User: What surface does this 85-residue minibinder cover on its target, the cell wall hydrolase SleB domain-containing protein from a Bacillota bacterium?
Target: MNVKIDAGKTTVVEVEMKTNVSDSELDLFARLVYSESKGEPYIGQVAVAASVLNRVRHPDYPNSISGVINHVVVANGKKYYQYEPVLNGTIKQPADANAKAAVHDALVGWDPSQGATGFFAYKKVPQTSWVWSRPATVTIADHRFFK
Starting binder: MKMRVTIYADVPPTPEGKELIKQLENLLNKFVRQEITANEYKNALVSLLRKRFGDKVKIERGPGKVTIIVKTVDTTIIIELEFLQ

Predicted starting complex, target first:
């Protein structure tokens, strides 16, 4: 199919995109972004979403959105949930329109986290926590993003 | 997942303007055919337009929408990429 563009006229096309992300995975992703970043400015919600996708692309993490979100590291018989909303069940809350939009913006490549693979609420985390030693990328409102 | 692409390009009918329309058309068809991703398409559009118009290329972002805008004395280009639910 060849779409033509005529100067001075509006062209409108709807494109079905090839994606490895199912509708259920998109919903899970939006719920994670909502539960982690409701109340943050929109750019910070996109940054949280982008950090999840950066994990998906990183060889040390699972290679799917659902795998990253549900990732549990087991060490010395203890479970370490990578995203607290999965542990405490707040991921079951339906996402709002902003969180859904933030997921889509991250999927098209908007990354305000500057390549981060993690983030934390820096006002609530003691400076003795090892996350403070990670290379910071950006701080957006209440979240400090790191590699 | 669906994306709506809206392109308005009012350019001078010079050889340079006609070539720009052809380049925009070629990029759009690569995206329509899924030869490039949405991110690659957006980056290629911005790169193409910045090569011609420099810092006159403005990018506006909203929830699920990116709008790329060029306005000069003889050229108006507005391209909107919007996710459809």
């Amino acid at each position: 199919m060849n779409v033509k563009i005529d100067a001075g006229k509006t062209t409108v096309v709807e494109v079905e995109m090839k994606t490895n992300v199912s509708d259920s995975e998109l919903d899970l992703f939006a719920r994670l972004v909502y539960s982690e970043s409701k109340g943050e400015p929109y750019i910070g919600q996109v940054a949280v979403a982008a950090s999840v996708l950066n994990r998906v692309r990183h060889p040390d993490y699972p290679n799917s959105i659902s795998g990253v979100i549900n990732h549990v590291v087991v060490a010395n018989g203890k479970k370490y949930y990578q995203y607290e909303p999965v542990l405490n069940g707040t991921i079951k809350q339906p996402a709002d329109a902003n969180a859904k939009a933030a997921v889509h913006d991250a999927l098209v490549g908007w990354d305000p986290s500057q390549g981060a693979t993690g983030f934390f609420a820096y006002k609530k985390v003691p400076q003795t926590s090892w996350v403070w030693s990670r290379p910071a990328t950006v701080t957006i409102a209440d979240h400090r993003f790191f590699k | 997942m669906k994306m709506r692409v809206t392109i308005y390009a009012d350019v001078p009918p010079t050889p340079e303007g006609k070539e720009l329309i052809k380049q925009l058309e070629n990029l759009l068809n690569k995206f329509v055919r899924q030869e490039i991703t949405a991110n690659e398409y957006k980056n290629a559009l911005v790169s193409l337009l910045r090569k011609r118009f420099g810092d006159k290329v403005k990018i506006e972002r909203g929830p699920g929408k990116v709008t790329i805008i060029v306005k000069t004395v003889d050229t108006t280009i507005i391209i909107e990429l919007e996710f459809l639910q």

Reply: It covers two neighboring patches. The binder's first strand pairs with the target strand running from T11 to M17, while its first helix lies against the target's N-terminal residues. Other binder residues reach a largely helical patch around target Y42, H104, D105 and V108. All structures and binding effects here are computed, not measured. Each variant is compared with the parent, the best design so far.

User: Is the R61I, F83L variant predicted to bind more tightly or more loosely than the parent?

Reply: Neither; predicted affinity matches the parent's. Binder position 61 nearly loses touch with target W110, and L83 keeps target H104 and V108 but gives up M17. Small gains elsewhere, such as binder A38 meeting target V108, may compensate. The parent stays.

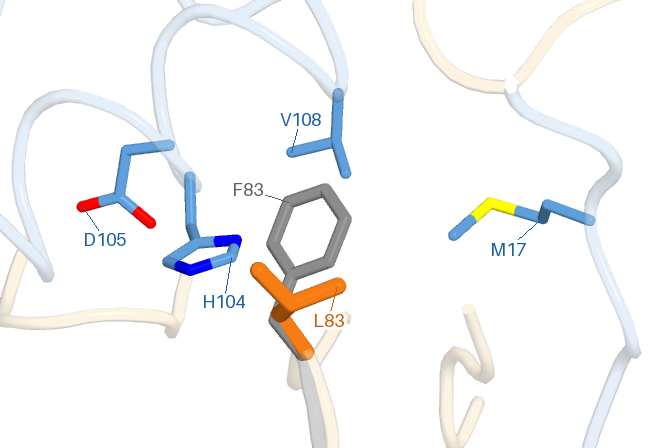
F83L beside target M17, H104, D105 and V108, with the old side chain gray, the new one orange and target residues blue. In every panel, a dashed line is a polar contact in that particular model; the text goes by what most predictions agree on, which may be fewer bonds.

User: How does N26D stack up against the parent?

Reply: Roughly level in the prediction, so it is not kept. Neither residue at this site in the binder's first helix makes steady contact with the target, which probably explains why the added charge matters little.

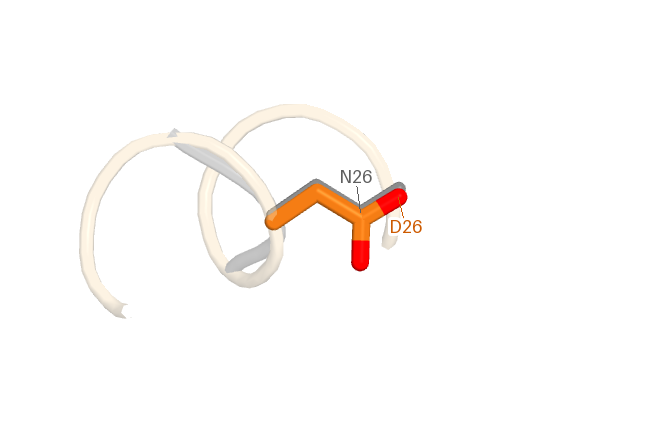
N26D, with no target residue close enough to be drawn.

User: Up, down or flat: binding after A9F with G64M?

Reply: Flat, as modelled. Binder F9 keeps its backbone pairing with target G8 and adds contact with I5 and A7. Binder M64 touches target H104 but loses glycine's backbone hydrogen bond to D105. Gain and loss may cancel, and neither mutation is carried forward.

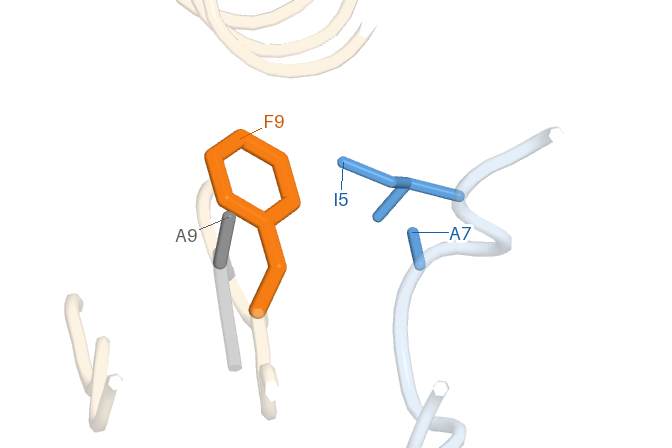
A9F beside target I5 and A7.

User: Would N39Q with P63Y bind better or worse than the parent?

Reply: Far better, by prediction, making this the new parent. Binder P63 simply rests against target Y42, whereas Y63 keeps that contact and forms backbone hydrogen bonds to target Y42 and D105. Replacing proline frees a backbone NH, which may help. In the binder's second helix, the longer Q39 reaches target G109 as well as V108, and K42 gains a hydrogen bond to the target V108 backbone. This variant alone cannot divide the credit.

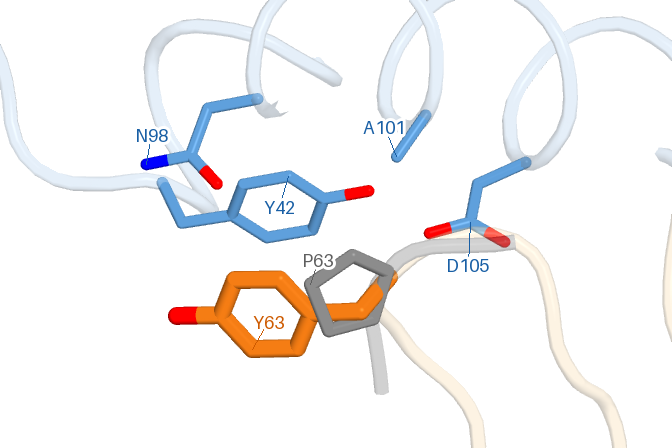
P63Y beside target Y42, N98, A101 and D105.

User: What do I7M and R33H together do to affinity?

Reply: They have no discernible predicted effect. Binder M7 still touches target I5 and pairs with the T11 backbone, and binder H33 preserves the hydrogen bond to target N2. Each does its predecessor's job, and the parent stands.

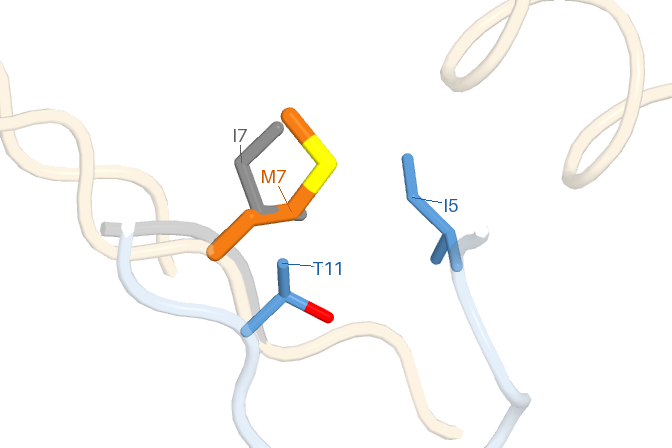
I7M beside target I5 and T11.

User: Would R4K with G62S bind less well than the parent, as well, or better?

Reply: Far less well, according to the prediction, so both are dropped. Binder K4 still touches target V12 but lacks arginine's salt bridge to E14. With serine at binder 62, neighboring Y63 loses its backbone hydrogen bonds to target Y42 and D105, perhaps because that stretch needs glycine's conformational freedom. Either loss could contribute.

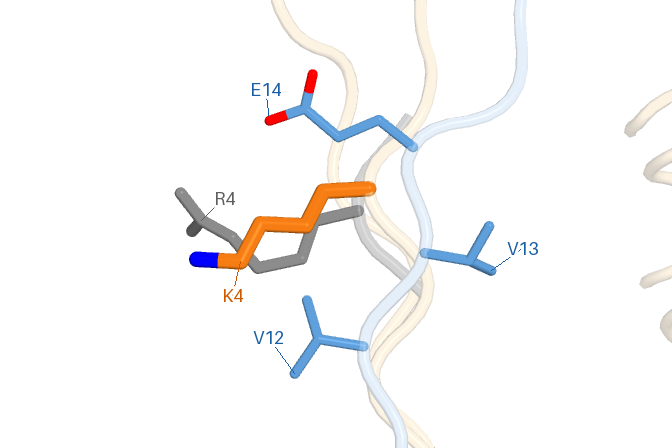
R4K beside target V12, V13 and E14.

User: Is the G64E, F83T variant a tighter or a looser binder?

Reply: Much looser, as computed, and it is set aside. Binder E64 loses the backbone hydrogen bond to target D105, and an acid seems ill suited near that aspartate. Binder F83, on the fourth strand, lies against target M17, H104 and V108, bridging the two patches; the small T83 only grazes M17 and V108.

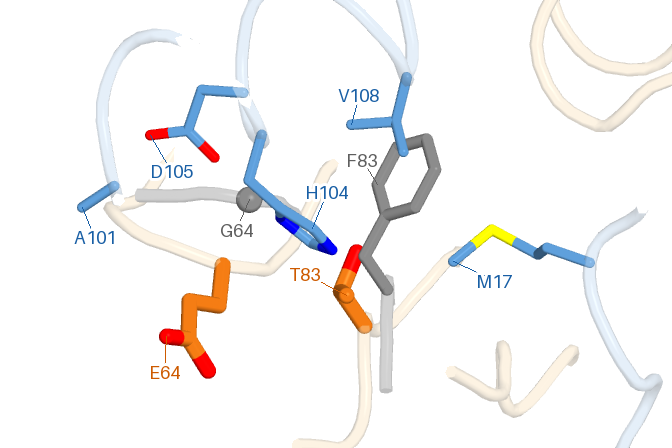
F83T and G64E beside target M17, A101, H104, D105 and V108.

User: Where does Q34N stand against the parent?

Reply: Ahead in predicted binding, and it becomes the parent. In the loop after the binder's first helix, Q34 hydrogen-bonds to the target E16 backbone and touches K18. N34 bonds to the backbones of both and adds contact with target M17. The shorter side chain apparently places its amide better along this exposed backbone.

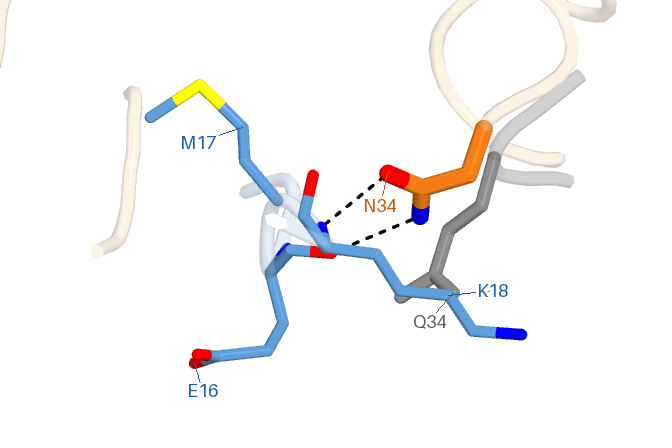
Q34N beside target E16, M17 and K18.

User: With R61N and K65M, is binding up, down or flat?

Reply: Predicted binding is flat, leaving the parent in place. Binder N61 touches target W110 as arginine does, and position 65 only brushes target D105 with either side chain. Neither positive charge appears essential.

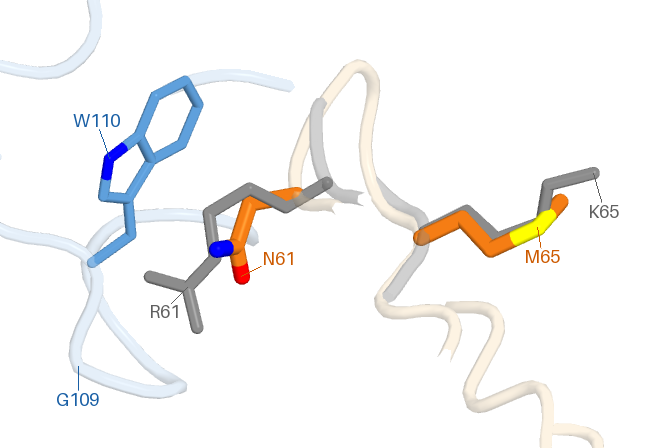
R61N and K65M beside target G109 and W110.

User: Would V32M with F83T bind better or worse?

Reply: Far worse in the model, so neither is kept. Binder M32 extends from target V13 to M1 and V3, but nearby binder N29 loses its hydrogen bond to target N2 and its contact with V3. Binder T83 retains only target H104. F83T recurs in a large drop, making it the main suspect, though it is not isolated.

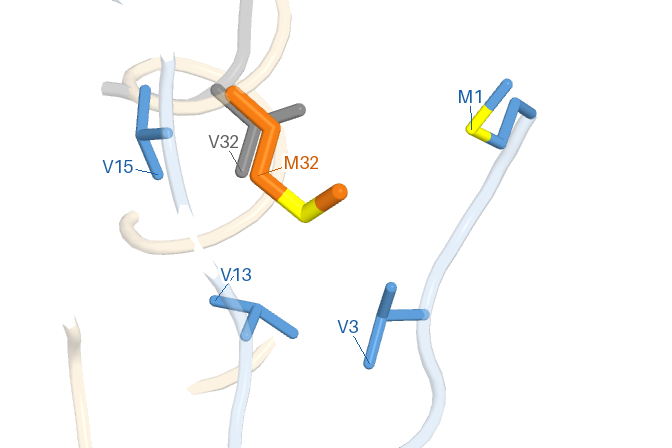
V32M beside target M1, V3, V13 and V15.

User: How does F83I by itself affect affinity?

Reply: Predicted affinity falls sharply, and F83 stays. Binder I83 keeps target H104 and V108 but loses M17, while binder M1 loses target L26 and L107. Hydrophobicity alone is evidently not enough. Leucine also misses M17 yet is tolerated alongside R61I in the starting design, so the branching near the backbone in isoleucine and threonine may be part of the problem.

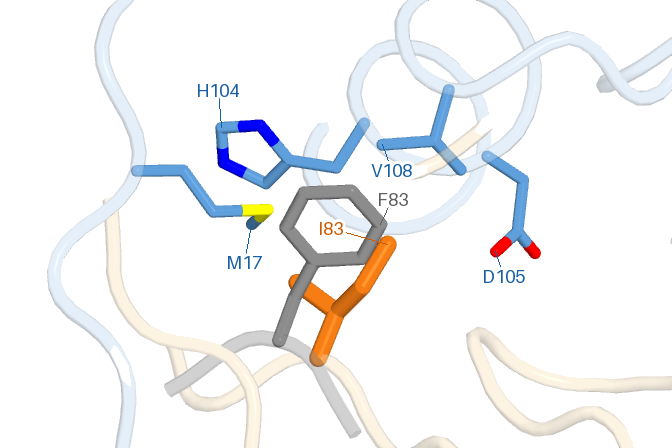
F83I beside target M17, H104, D105 and V108.

User: Would V32I with Q39N bind better than the parent, as well, or less well?

Reply: About as well, by prediction, so the parent remains. Binder I32 adds target V3 to its V13 contact, while binder N39 keeps target V108 and loses G109. That restoring asparagine costs nothing evident suggests P63Y supplies most of the earlier gain, though I32 could mask a loss.

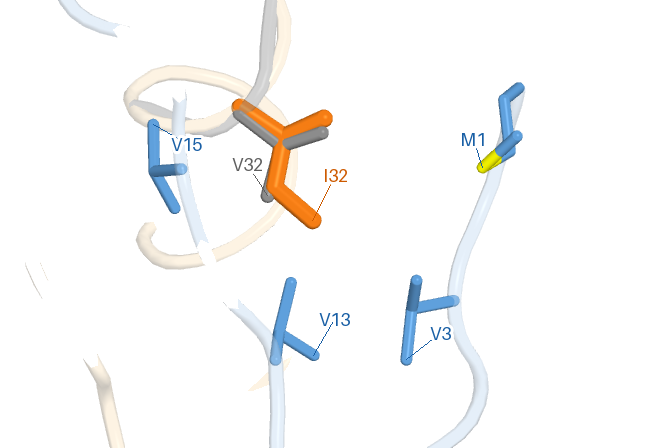
V32I beside target M1, V3, V13 and V15.

User: Tighter or looser with I7T and K42I?

Reply: Tighter, as predicted, and both mutations enter the parent. Binder T7 keeps the contact with target I5 and the backbone pairing with T11. Binder K42 by now only skims target V108, whereas I42 sits against it, a natural match of nonpolar side chains. Binder R33 also gains a hydrogen bond to the target M1 backbone. K42I is the likelier contributor, but that is an inference.

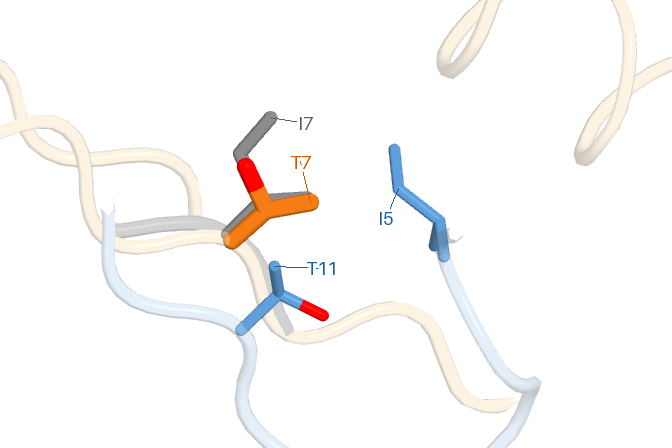
I7T beside target I5 and T11.

User: How does M3L with Y63P compare with the parent?

Reply: Far behind in predicted binding, and it is discarded. Binder L3 preserves the pairing with target V15 and the contact with M17. Binder P63 still touches target Y42 but loses the backbone hydrogen bonds to Y42 and D105, which points to the proline as the probable cause.

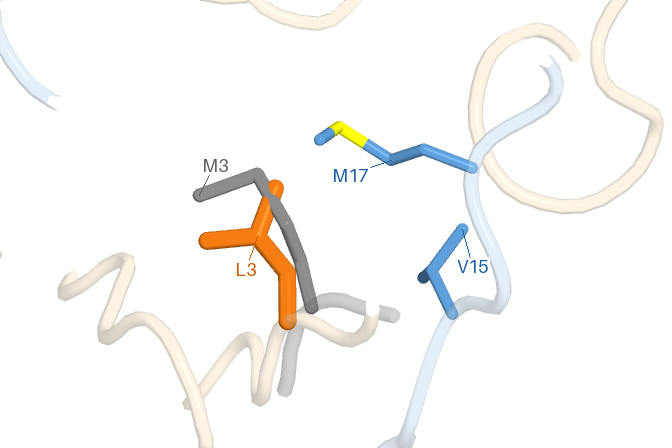
M3L beside target V15 and M17.

User: Up, down or flat after Y63V?

Reply: Down, in the prediction, so Y63 stays. Binder V63 touches target Y42, yet the backbone hydrogen bonds to Y42 and D105 disappear. Valine has a backbone NH, so merely avoiding proline is insufficient. Tyrosine's ring may hold the loop where those bonds can form.

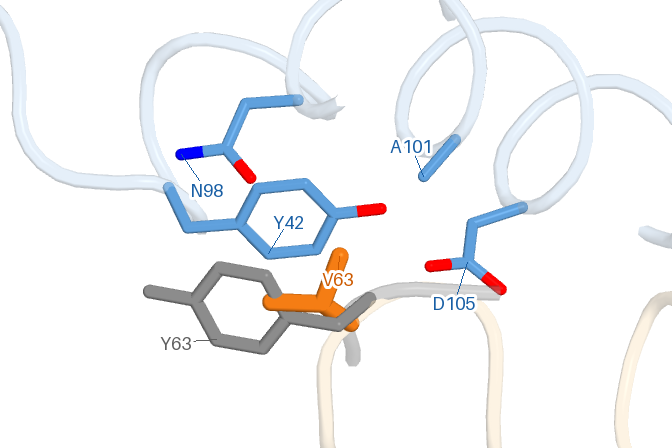
Y63V beside target Y42, N98, A101 and D105.

User: Would G62Y bind better or worse than the parent?

Reply: Worse, as modelled, and glycine is retained. Binder G62 lies lightly against target Y42, D105 and W110, while Y62 makes no lasting contact. As with serine here, binder Y63 loses its backbone hydrogen bonds to the target. Small and large replacements sharing this effect suggests that glycine permits the backbone shape Y63 needs.

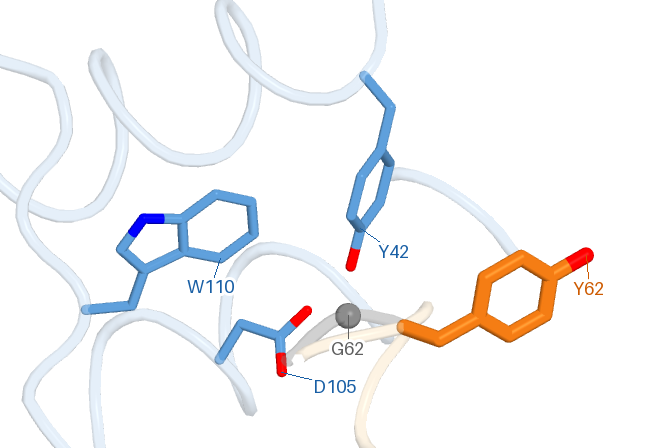
G62Y beside target Y42, D105 and W110.

User: What is the effect of Y63P with F83E on affinity?

Reply: Predicted affinity decreases greatly, and the parent stands. Binder P63 loses its hold on target Y42 and barely reaches D105. Binder E83 keeps target H104, loses M17 and V108, and brings a negative charge close to D105. Both mutations plausibly hurt, in unknown shares.

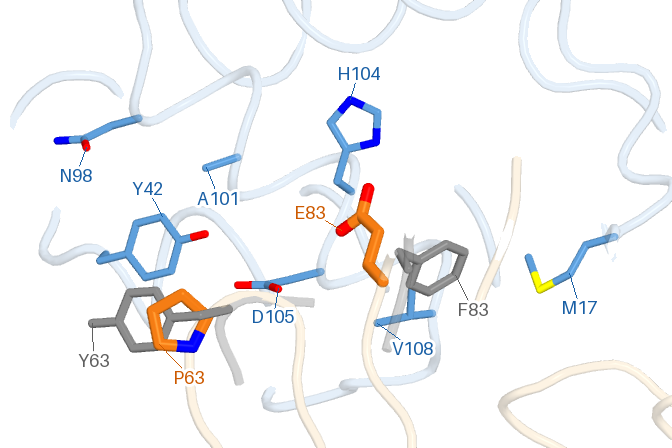
F83E and Y63P beside target M17, Y42, N98, A101, H104, D105 and V108.

User: Would E25S with N34W bind less well, as well, or better?

Reply: Less well, by prediction, so neither is adopted. Binder S25 keeps the hydrogen bond to the target I5 backbone but lacks glutamate's reach along V3, K4 and I5. Binder W34 lies against target E16 and K18 and still bonds to the E16 backbone, but loses the bond to K18. Its bulk apparently does not repay these losses.

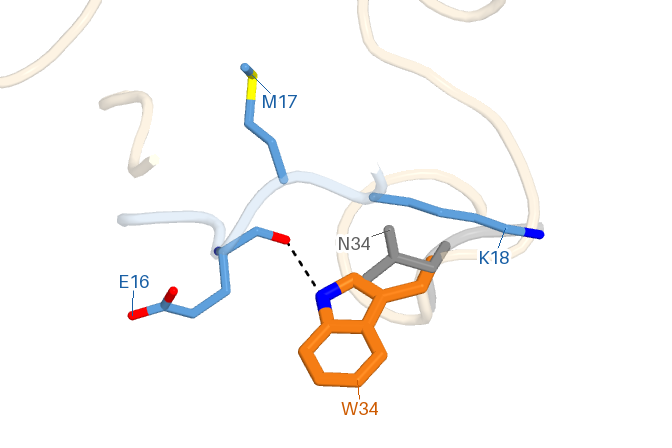
N34W beside target E16, M17 and K18.

User: Which design comes out best overall?

Reply: The one carrying I7T, Q34N, N39Q, K42I and P63Y. It is predicted to bind far better than the start, with a confidently modelled interface.
Final binder: MKMRVTTYADVPPTPEGKELIKQLENLLNKFVRNEITAQEYINALVSLLRKRFGDKVKIERGYGKVTIIVKTVDTTIIIELEFLQ

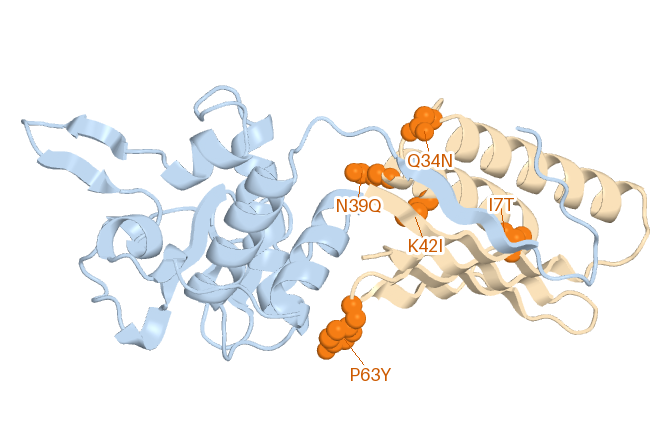
The whole final complex, with the target pale blue, the binder pale orange and side chains that differ from the start as orange spheres.

User: What does this target want from a binder?

Reply: The predictions favor a binder strand paired with the target backbone at G8, T11, V13, V15 and M17, backed by a helix whose nonpolar L28, F31 and V32 cover the target's V3, I5, V13, V15 and M17. Binder N34 supplies a short amide for the target E16 and K18 backbones. Binder R4, opposite target E14, and the long E25 seem worth keeping, though neither is tested alone.

On the helical patch, they favor binder F83 spanning target M17, H104 and V108, and probably a nonpolar residue at binder 42 against target V108. Binder G62 and Y63 together support backbone hydrogen bonds to target Y42 and D105. Binder positions 7, 26, 33, 61 and 65 appear more permissive.

The predictions argue against replacing binder G62, putting proline or valine at 63, putting isoleucine or threonine at 83, and probably placing acidic side chains near target D105.